A binder for this site on the TonB-like protein from Microvirga had to fit a helix, neighbouring strands and several loops at once, covering oily side chains without leaving polar groups short of hydrogen bonds. The binder was a nanobody. All structures here were computed, and the outcomes were judged from those models rather than measured.

Target sequence: MKQLAFGLTAVLLASTAAVAQQAPVGPPVNTLQEMGTALWSCWTPPPDTQNFQVTIRFSLKRSGEVLGKPMITYSTFNGTDEEQRIIMDRILASLDACTPVNLTPALGGAVAGRMLIMTFTSPSTKA

Starting nanobody: QVQLVESGGGLVQPGGSLRLSCAASGFTIRNFIMGWYRQAPGKQRELVARFNVKGITIYADSVKGRFTISGDNAKNTVYLQMNSLKPEDTAVYYCNAEGATEGIVFIPQYYWGQGTQVTVSS

The predicted pose of the binder on its target:
Amino acid sequence: MKQLAFGLTAVLLASTAAVAQQAPVGPPVNTLQEMGTALWSCWTPPPDTQNFQVTIRFSLKRSGEVLGKPMITYSTFNGTDEEQRIIMDRILASLDACTPVNLTPALGGAVAGRMLIMTFTSPSTKA
Amino acid sequence: QVQLVESGGGLVQPGGSLRLSCAASGFTIRNFIMGWYRQAPGKQRELVARFNVKGITIYADSVKGRFTISGDNAKNTVYLQMNSLKPEDTAVYYCNAEGATEGIVFIPQYYWGQGTQVTVSS
């Protein structure tokens, strides 16, 4: 029949619950400004990029995980198809790297499912 | 008025160390992403080190293990400890502050210092 993987696999039922428990990134944040800053903390513009803007629309779960699929709503980035794809991939990777955001319970409740707008850009060289 | 004032640059031999300071005024560094960028002659400005005071840090690959960014919230000052300096570290180093606007529409706010020169040469 089958080996006693059943005896061993009975221990495995806990593993699927752990997938839903990704540790939040960074220390707790209490305000929308802190949350926005935390989300940008993983963002690194590609080398040799200046003065571009890409705006996304997204939502968070109460847990600070991304809810659904982020949507690009505005972009001034001009480049080859390859360069454009690289920028988009880095933005999505930045969101993945800095989520789940470590929301306090109060902030998590306040922002859960709300439509959020975020602009990704490179730093200007002007002061 | 927001200001960032860098200090601590200078001429140093390869293998030497420098500590850069960035004194901030007009805002609280704990609410911003603070960082150091550098620009060598003929090159674009590049990230060196970046953190928020809540513990997320990022370093350029070329400086990992040699440079350390840190902050002192009480003094509202950010530091860059630069060890094992190499000639290719020669650049103007800029302090940067970045943070979100208030509300659910997050637009970045950027502030730059005037820069401090670091020269690594034998």

Numbering runs sequentially along each chain and follows no antibody scheme. Substitutions were always in the binder, each made on the working design, the best so far.

The first step was I104→L in CDR3, where isoleucine lay against target L32 and L116 and formed a backbone hydrogen bond with target I117. With this substitution, the target was predicted to be held about equally tightly. Leucine kept those contacts, suggesting that either branching pattern fitted, although binder Y37 lost touch with target P123. The starting sequence remained the working design.

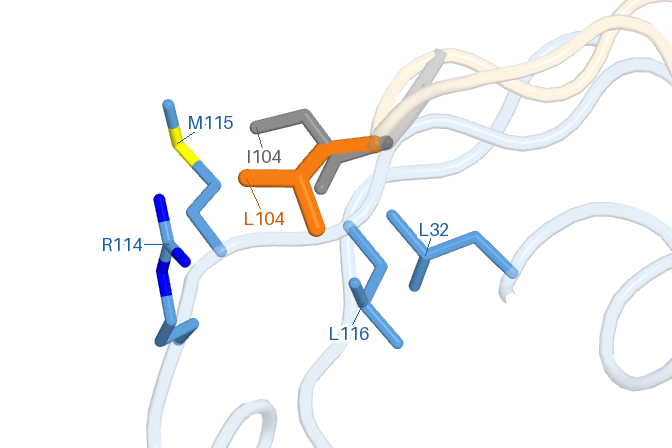
I104→L beside target L32 and L116, with the old side chain gray, the new one orange and target residues blue. Only one of the repeated predictions is pictured each time, with dashes for its possible hydrogen bonds; some don't hold up in repeat predictions, and the text doesn't count them.

Next came E102→L, F106→R and I107→T in CDR3. E102 and I107 had grazed target Q33 and W40, respectively. F106 had nestled among target L32, M35, G36, W40, L116 and M118, its backbone bonded to target I117 and T119. The modelled binder underperformed the working design and was dropped. It had no reliable pose. A charge in the oily pocket was a plausible cause, but was not tested alone.

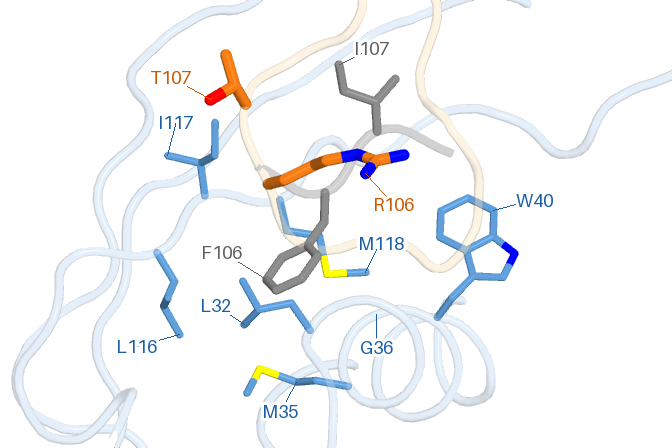
F106→R and I107→T with target L32, M35, W40 and M118.

I33→K in CDR1 was combined with A100→G and I107→M. I33 had rested on target T37 and W40; A100 had touched target G36 and W40, its backbone bonded to target Q33; I107 had skimmed W40. The complex was predicted to be less stable, and the set was discarded. No convincing arrangement emerged. Lost nonpolar cover over target W40 may have contributed, though no single substitution could be blamed.

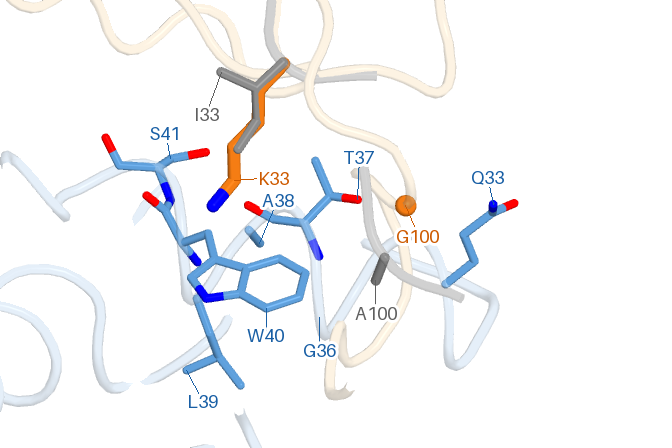
A100→G and I33→K laid onto the earlier pose, near target Q33, T37 and W40.

R30→H changed a CDR1 residue with no consistent target contact. The predicted hold on the target was about as tight as before. Histidine reached target P27, apparently too peripheral a contact to matter, and was not kept.

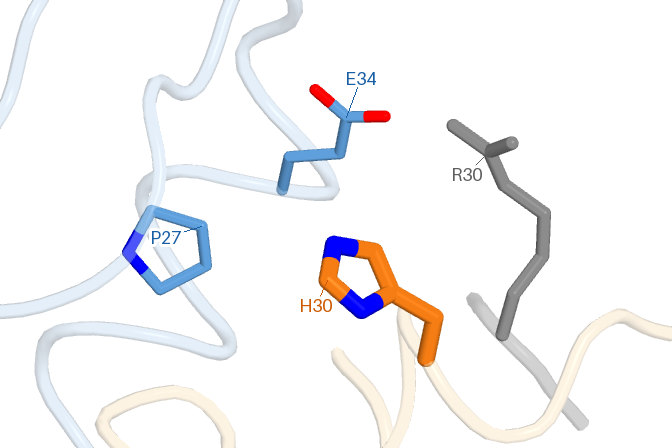
R30→H near target P27 and E34.

The next step joined I33→P, I56→R and I104→L. I33 had covered target T37 and W40, I56 in CDR2 had no regular partner, and I104 had touched target L32 and L116. This binder fell short of the working design in the prediction and was set aside. Its placement was uncertain. Since I104→L alone had been neutral, suspicion fell on the proline, the arginine or both.

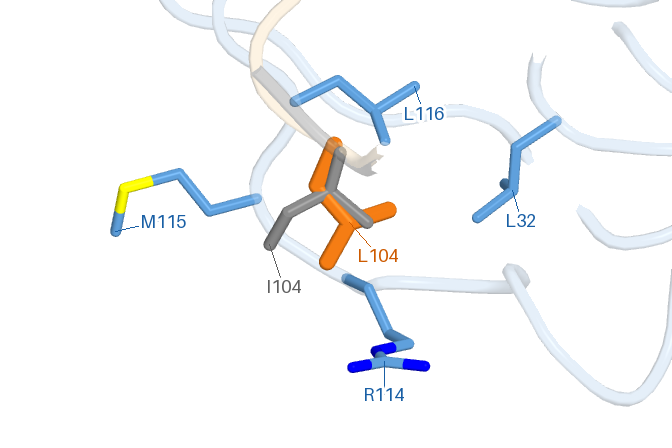
I104→L with target L32, R114, M115 and L116.

K54→Y replaced a CDR2 lysine that brushed target G26 and P27. With tyrosine there, the complex was predicted to be more stable, and this became the working design. The ring lay against target G26, P27, V29 and A38. A broad aromatic face probably covered this nonpolar patch better than a flexible, charged chain.

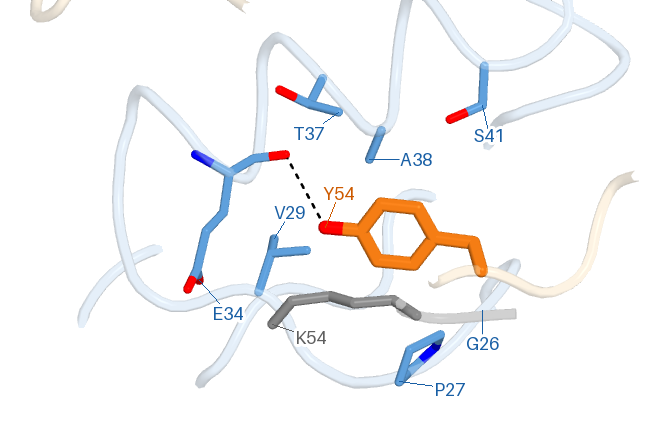
K54→Y among target G26, P27, V29 and A38.

I107→P altered a residue in only glancing contact with target W40 and T119. The target was predicted to be held far more weakly, so isoleucine stayed. The model gave no trustworthy pose. Proline restricts the backbone and lacks an amide hydrogen, so it may have distorted the stretch of CDR3 that paired with the target strand.

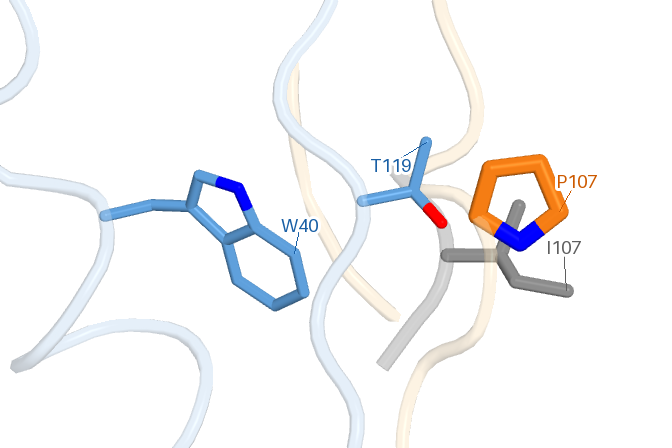
I107→P beside target W40 and T119.

I33→G removed the side chain resting on target T37 and W40. In the model this binder fared far worse than the working design and was rejected. It found no dependable position, suggesting that isoleucine supplied important packing against the helix, or that glycine loosened CDR1.

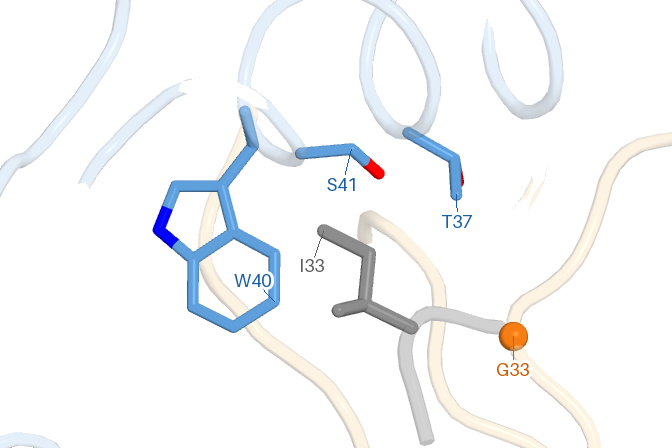
I33→G with target T37, W40 and S41.

G99→A added a methyl group in CDR3, where glycine just reached target T37 and W40. The complex was expected to be about as stable as before. Alanine's contacts stayed marginal. Elsewhere, binder Q44 met target Q50, binder E102 settled on target Q33, and the binder A100 backbone bonded to target T37. These gains brought no clear benefit, and alanine was not adopted.

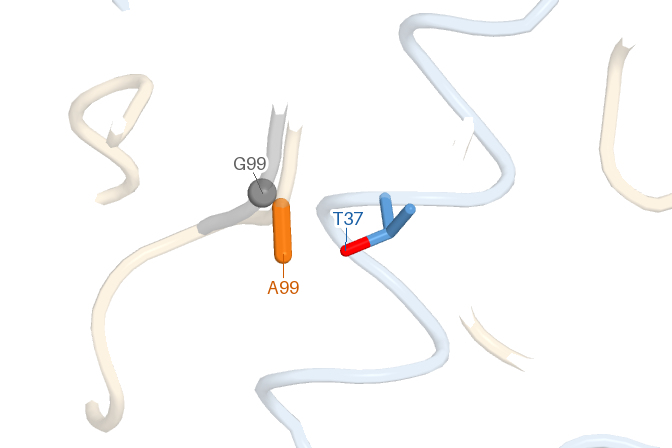
G99→A next to target T37.

A100→P changed the residue that touched target G36 and W40 and hydrogen-bonded through its backbone to target Q33. The predicted grip was essentially unchanged. Proline gave up the bond but packed against all three residues, perhaps in compensation, while binder Y54 traded target G26 for E34. Alanine was retained.

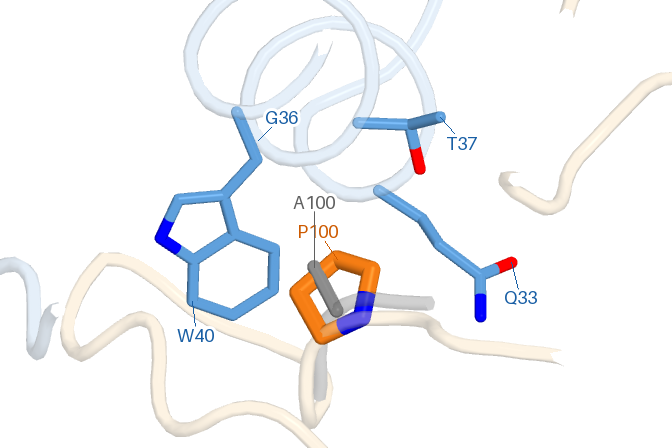
A100→P against target Q33, G36 and W40.

E98→G removed a CDR3 glutamate at the fringe of target W40. The modelled binder performed like the working design, which stood. Glycine made no lasting contact and binder Y54 slipped off target G26, so the glutamate seemed to have contributed little.

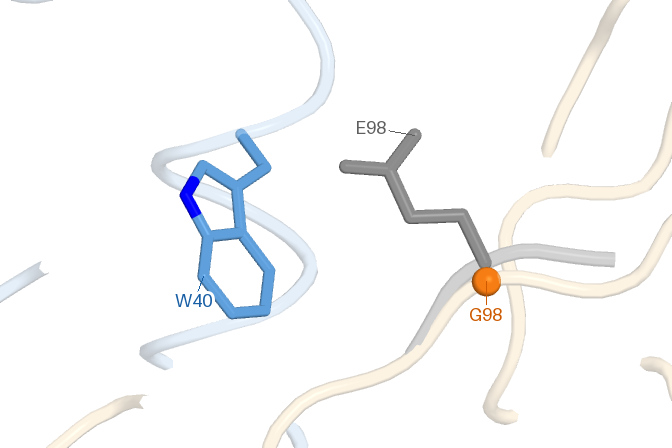
E98→G near target W40.

F106→V shrank the side chain in the pocket lined by target L32, M35, G36, W40, L116 and M118. The computed complex was less stable, and valine was not kept. No pose could be trusted. Although hydrophobic, valine was probably too short to fill the space between helix and strand.

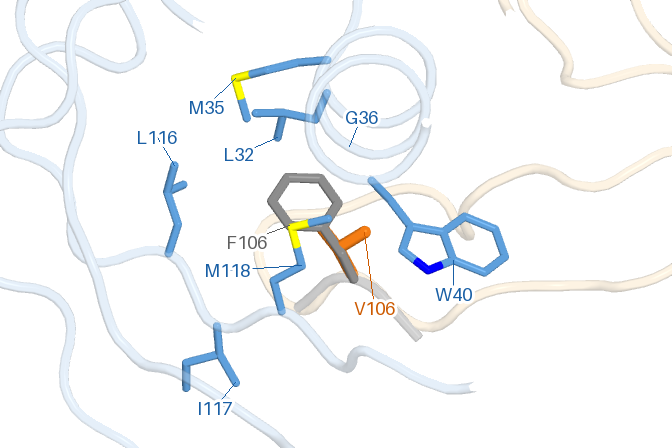
F106→V amid target L32, M35, W40, L116 and M118.

I33→P, A100→Q and P108→Y were tried together. All three original residues had touched target W40, with I33 also on target T37, A100 on Q33 and G36, and P108 on T119. A weaker hold was predicted, and none was carried forward. The binder lacked a well-defined pose. Reshaping three neighbours of the tryptophan may have spoiled the fit, but their effects could not be separated.

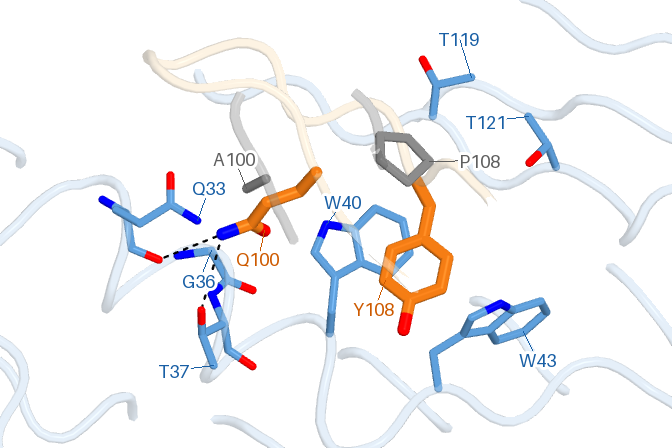
A100→Q and P108→Y with target Q33, W40, T119 and T121.

Y54→G took away the ring lying on target G26, P27, V29 and A38. The binder was predicted to underperform the working design, so tyrosine stayed. Glycine, like the original lysine, only brushed target G26 and P27, which suggested that the ring's packing mattered more than removal of the charge.

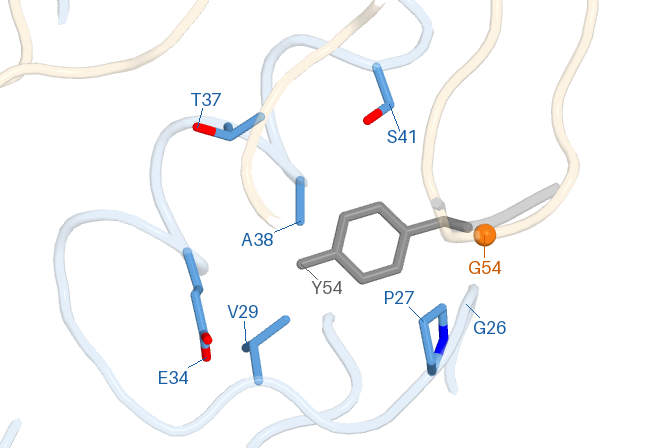
Y54→G beside target G26, P27, V29 and A38.

E102→D shortened an acidic side chain that grazed target Q33. The complex was predicted to be more stable, making this the working design. Aspartate sat against Q33, while binder Y54 lost target G26. The shorter chain may have fitted with less loss of flexibility. Contact alone did not explain the gain, since E102 had also reached Q33 in the neutral G99→A step.

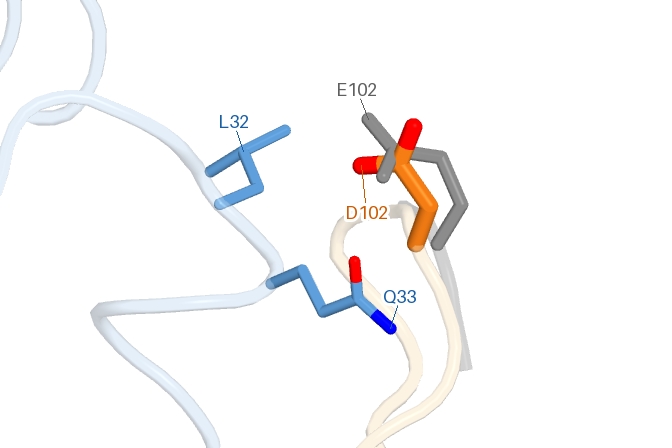
E102→D by target L32 and Q33.

Another step combined E98→L, G99→Q and F106→M. E98 had skimmed target W40, G99 had skimmed T37 and W40, and F106 had filled the pocket between helix and strand. The target was predicted to be held more tightly, and all three entered the working design. L98 only grazed target T37 and W40, while Q99 packed against target Q33. M106 touched target G36 and M118 and newly reached L39 and F58. Its backbone kept the bond to target I117, lost that to T119 and gained one to W40. Binder A100 shifted from target W40 to T37, and binder Y94 left target A127. Flexible methionine may have reached deeper than the ring, but the credit belonged to the set.

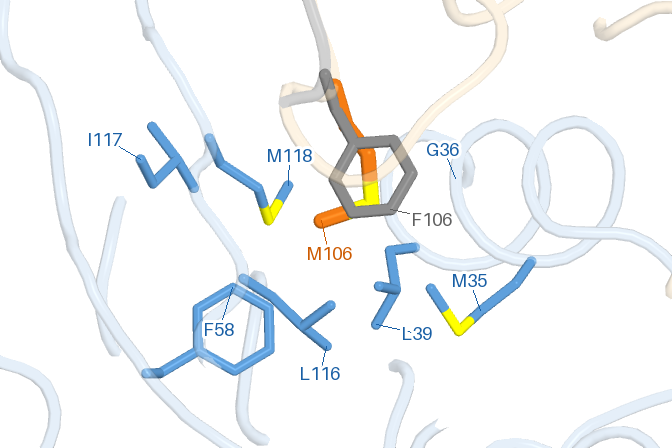
F106→M among target G36, L39, F58 and M118.

G103→V put a branched side chain on a CDR3 residue that just reached target L32. The modelled binder did far worse than the working design and was dropped. Valine still scarcely touched L32. Binder D102 gained a bond to the target Q33 backbone, and binder M106 exchanged its bond with target W40 for one with T119. Binder I33 lost target S41, and binder A100 lost its packing on target T37. These shifts did not explain so large a drop; the loop may have needed backbone angles that favor glycine.

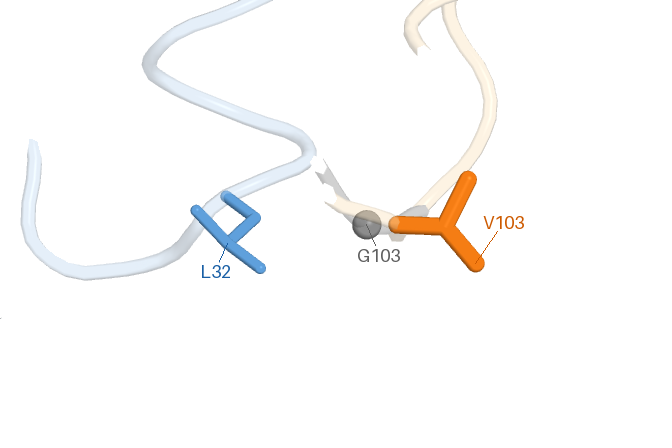
G103→V near target L32.

The best design carried K54→Y, E98→L, G99→Q, E102→D and F106→M. Its predicted binding was far better than at the start, with moderate confidence in the interface.

Final nanobody: QVQLVESGGGLVQPGGSLRLSCAASGFTIRNFIMGWYRQAPGKQRELVARFNVYGITIYADSVKGRFTISGDNAKNTVYLQMNSLKPEDTAVYYCNALQATDGIVMIPQYYWGQGTQVTVSS

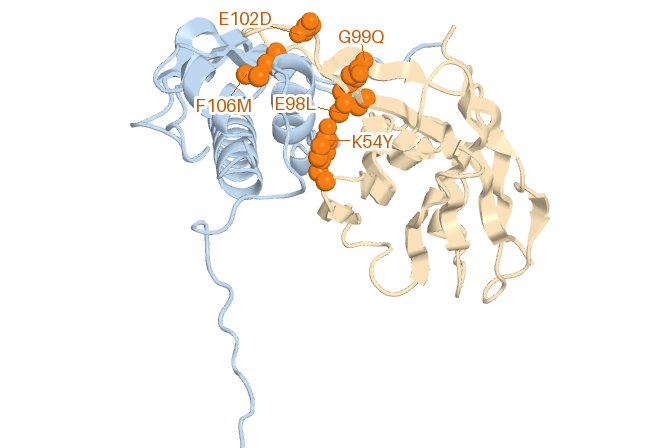
The whole final complex, with the target pale blue, the binder pale orange and side chains differing from the start as orange spheres.

Overall, the predictions favored a long hydrophobic side chain at binder position 106, isoleucine at 33 against target T37 and W40, tyrosine at 54 over target P27, V29 and A38, and aspartate at 102 beside target Q33. Binder position 104 accepted isoleucine or leucine, its backbone pairing with target I117. Binder R50 and R45 bonded to the target backbone around W40 and at T125, respectively, and binder P108 rested on target W40, though none was varied alone. Binder positions 30 and 98 to 100 tolerated the single substitutions tried. The models argued against glycine at binder position 33 or 54, valine at 103 or 106 and proline at 107, and less conclusively against a charge at 33 or 106.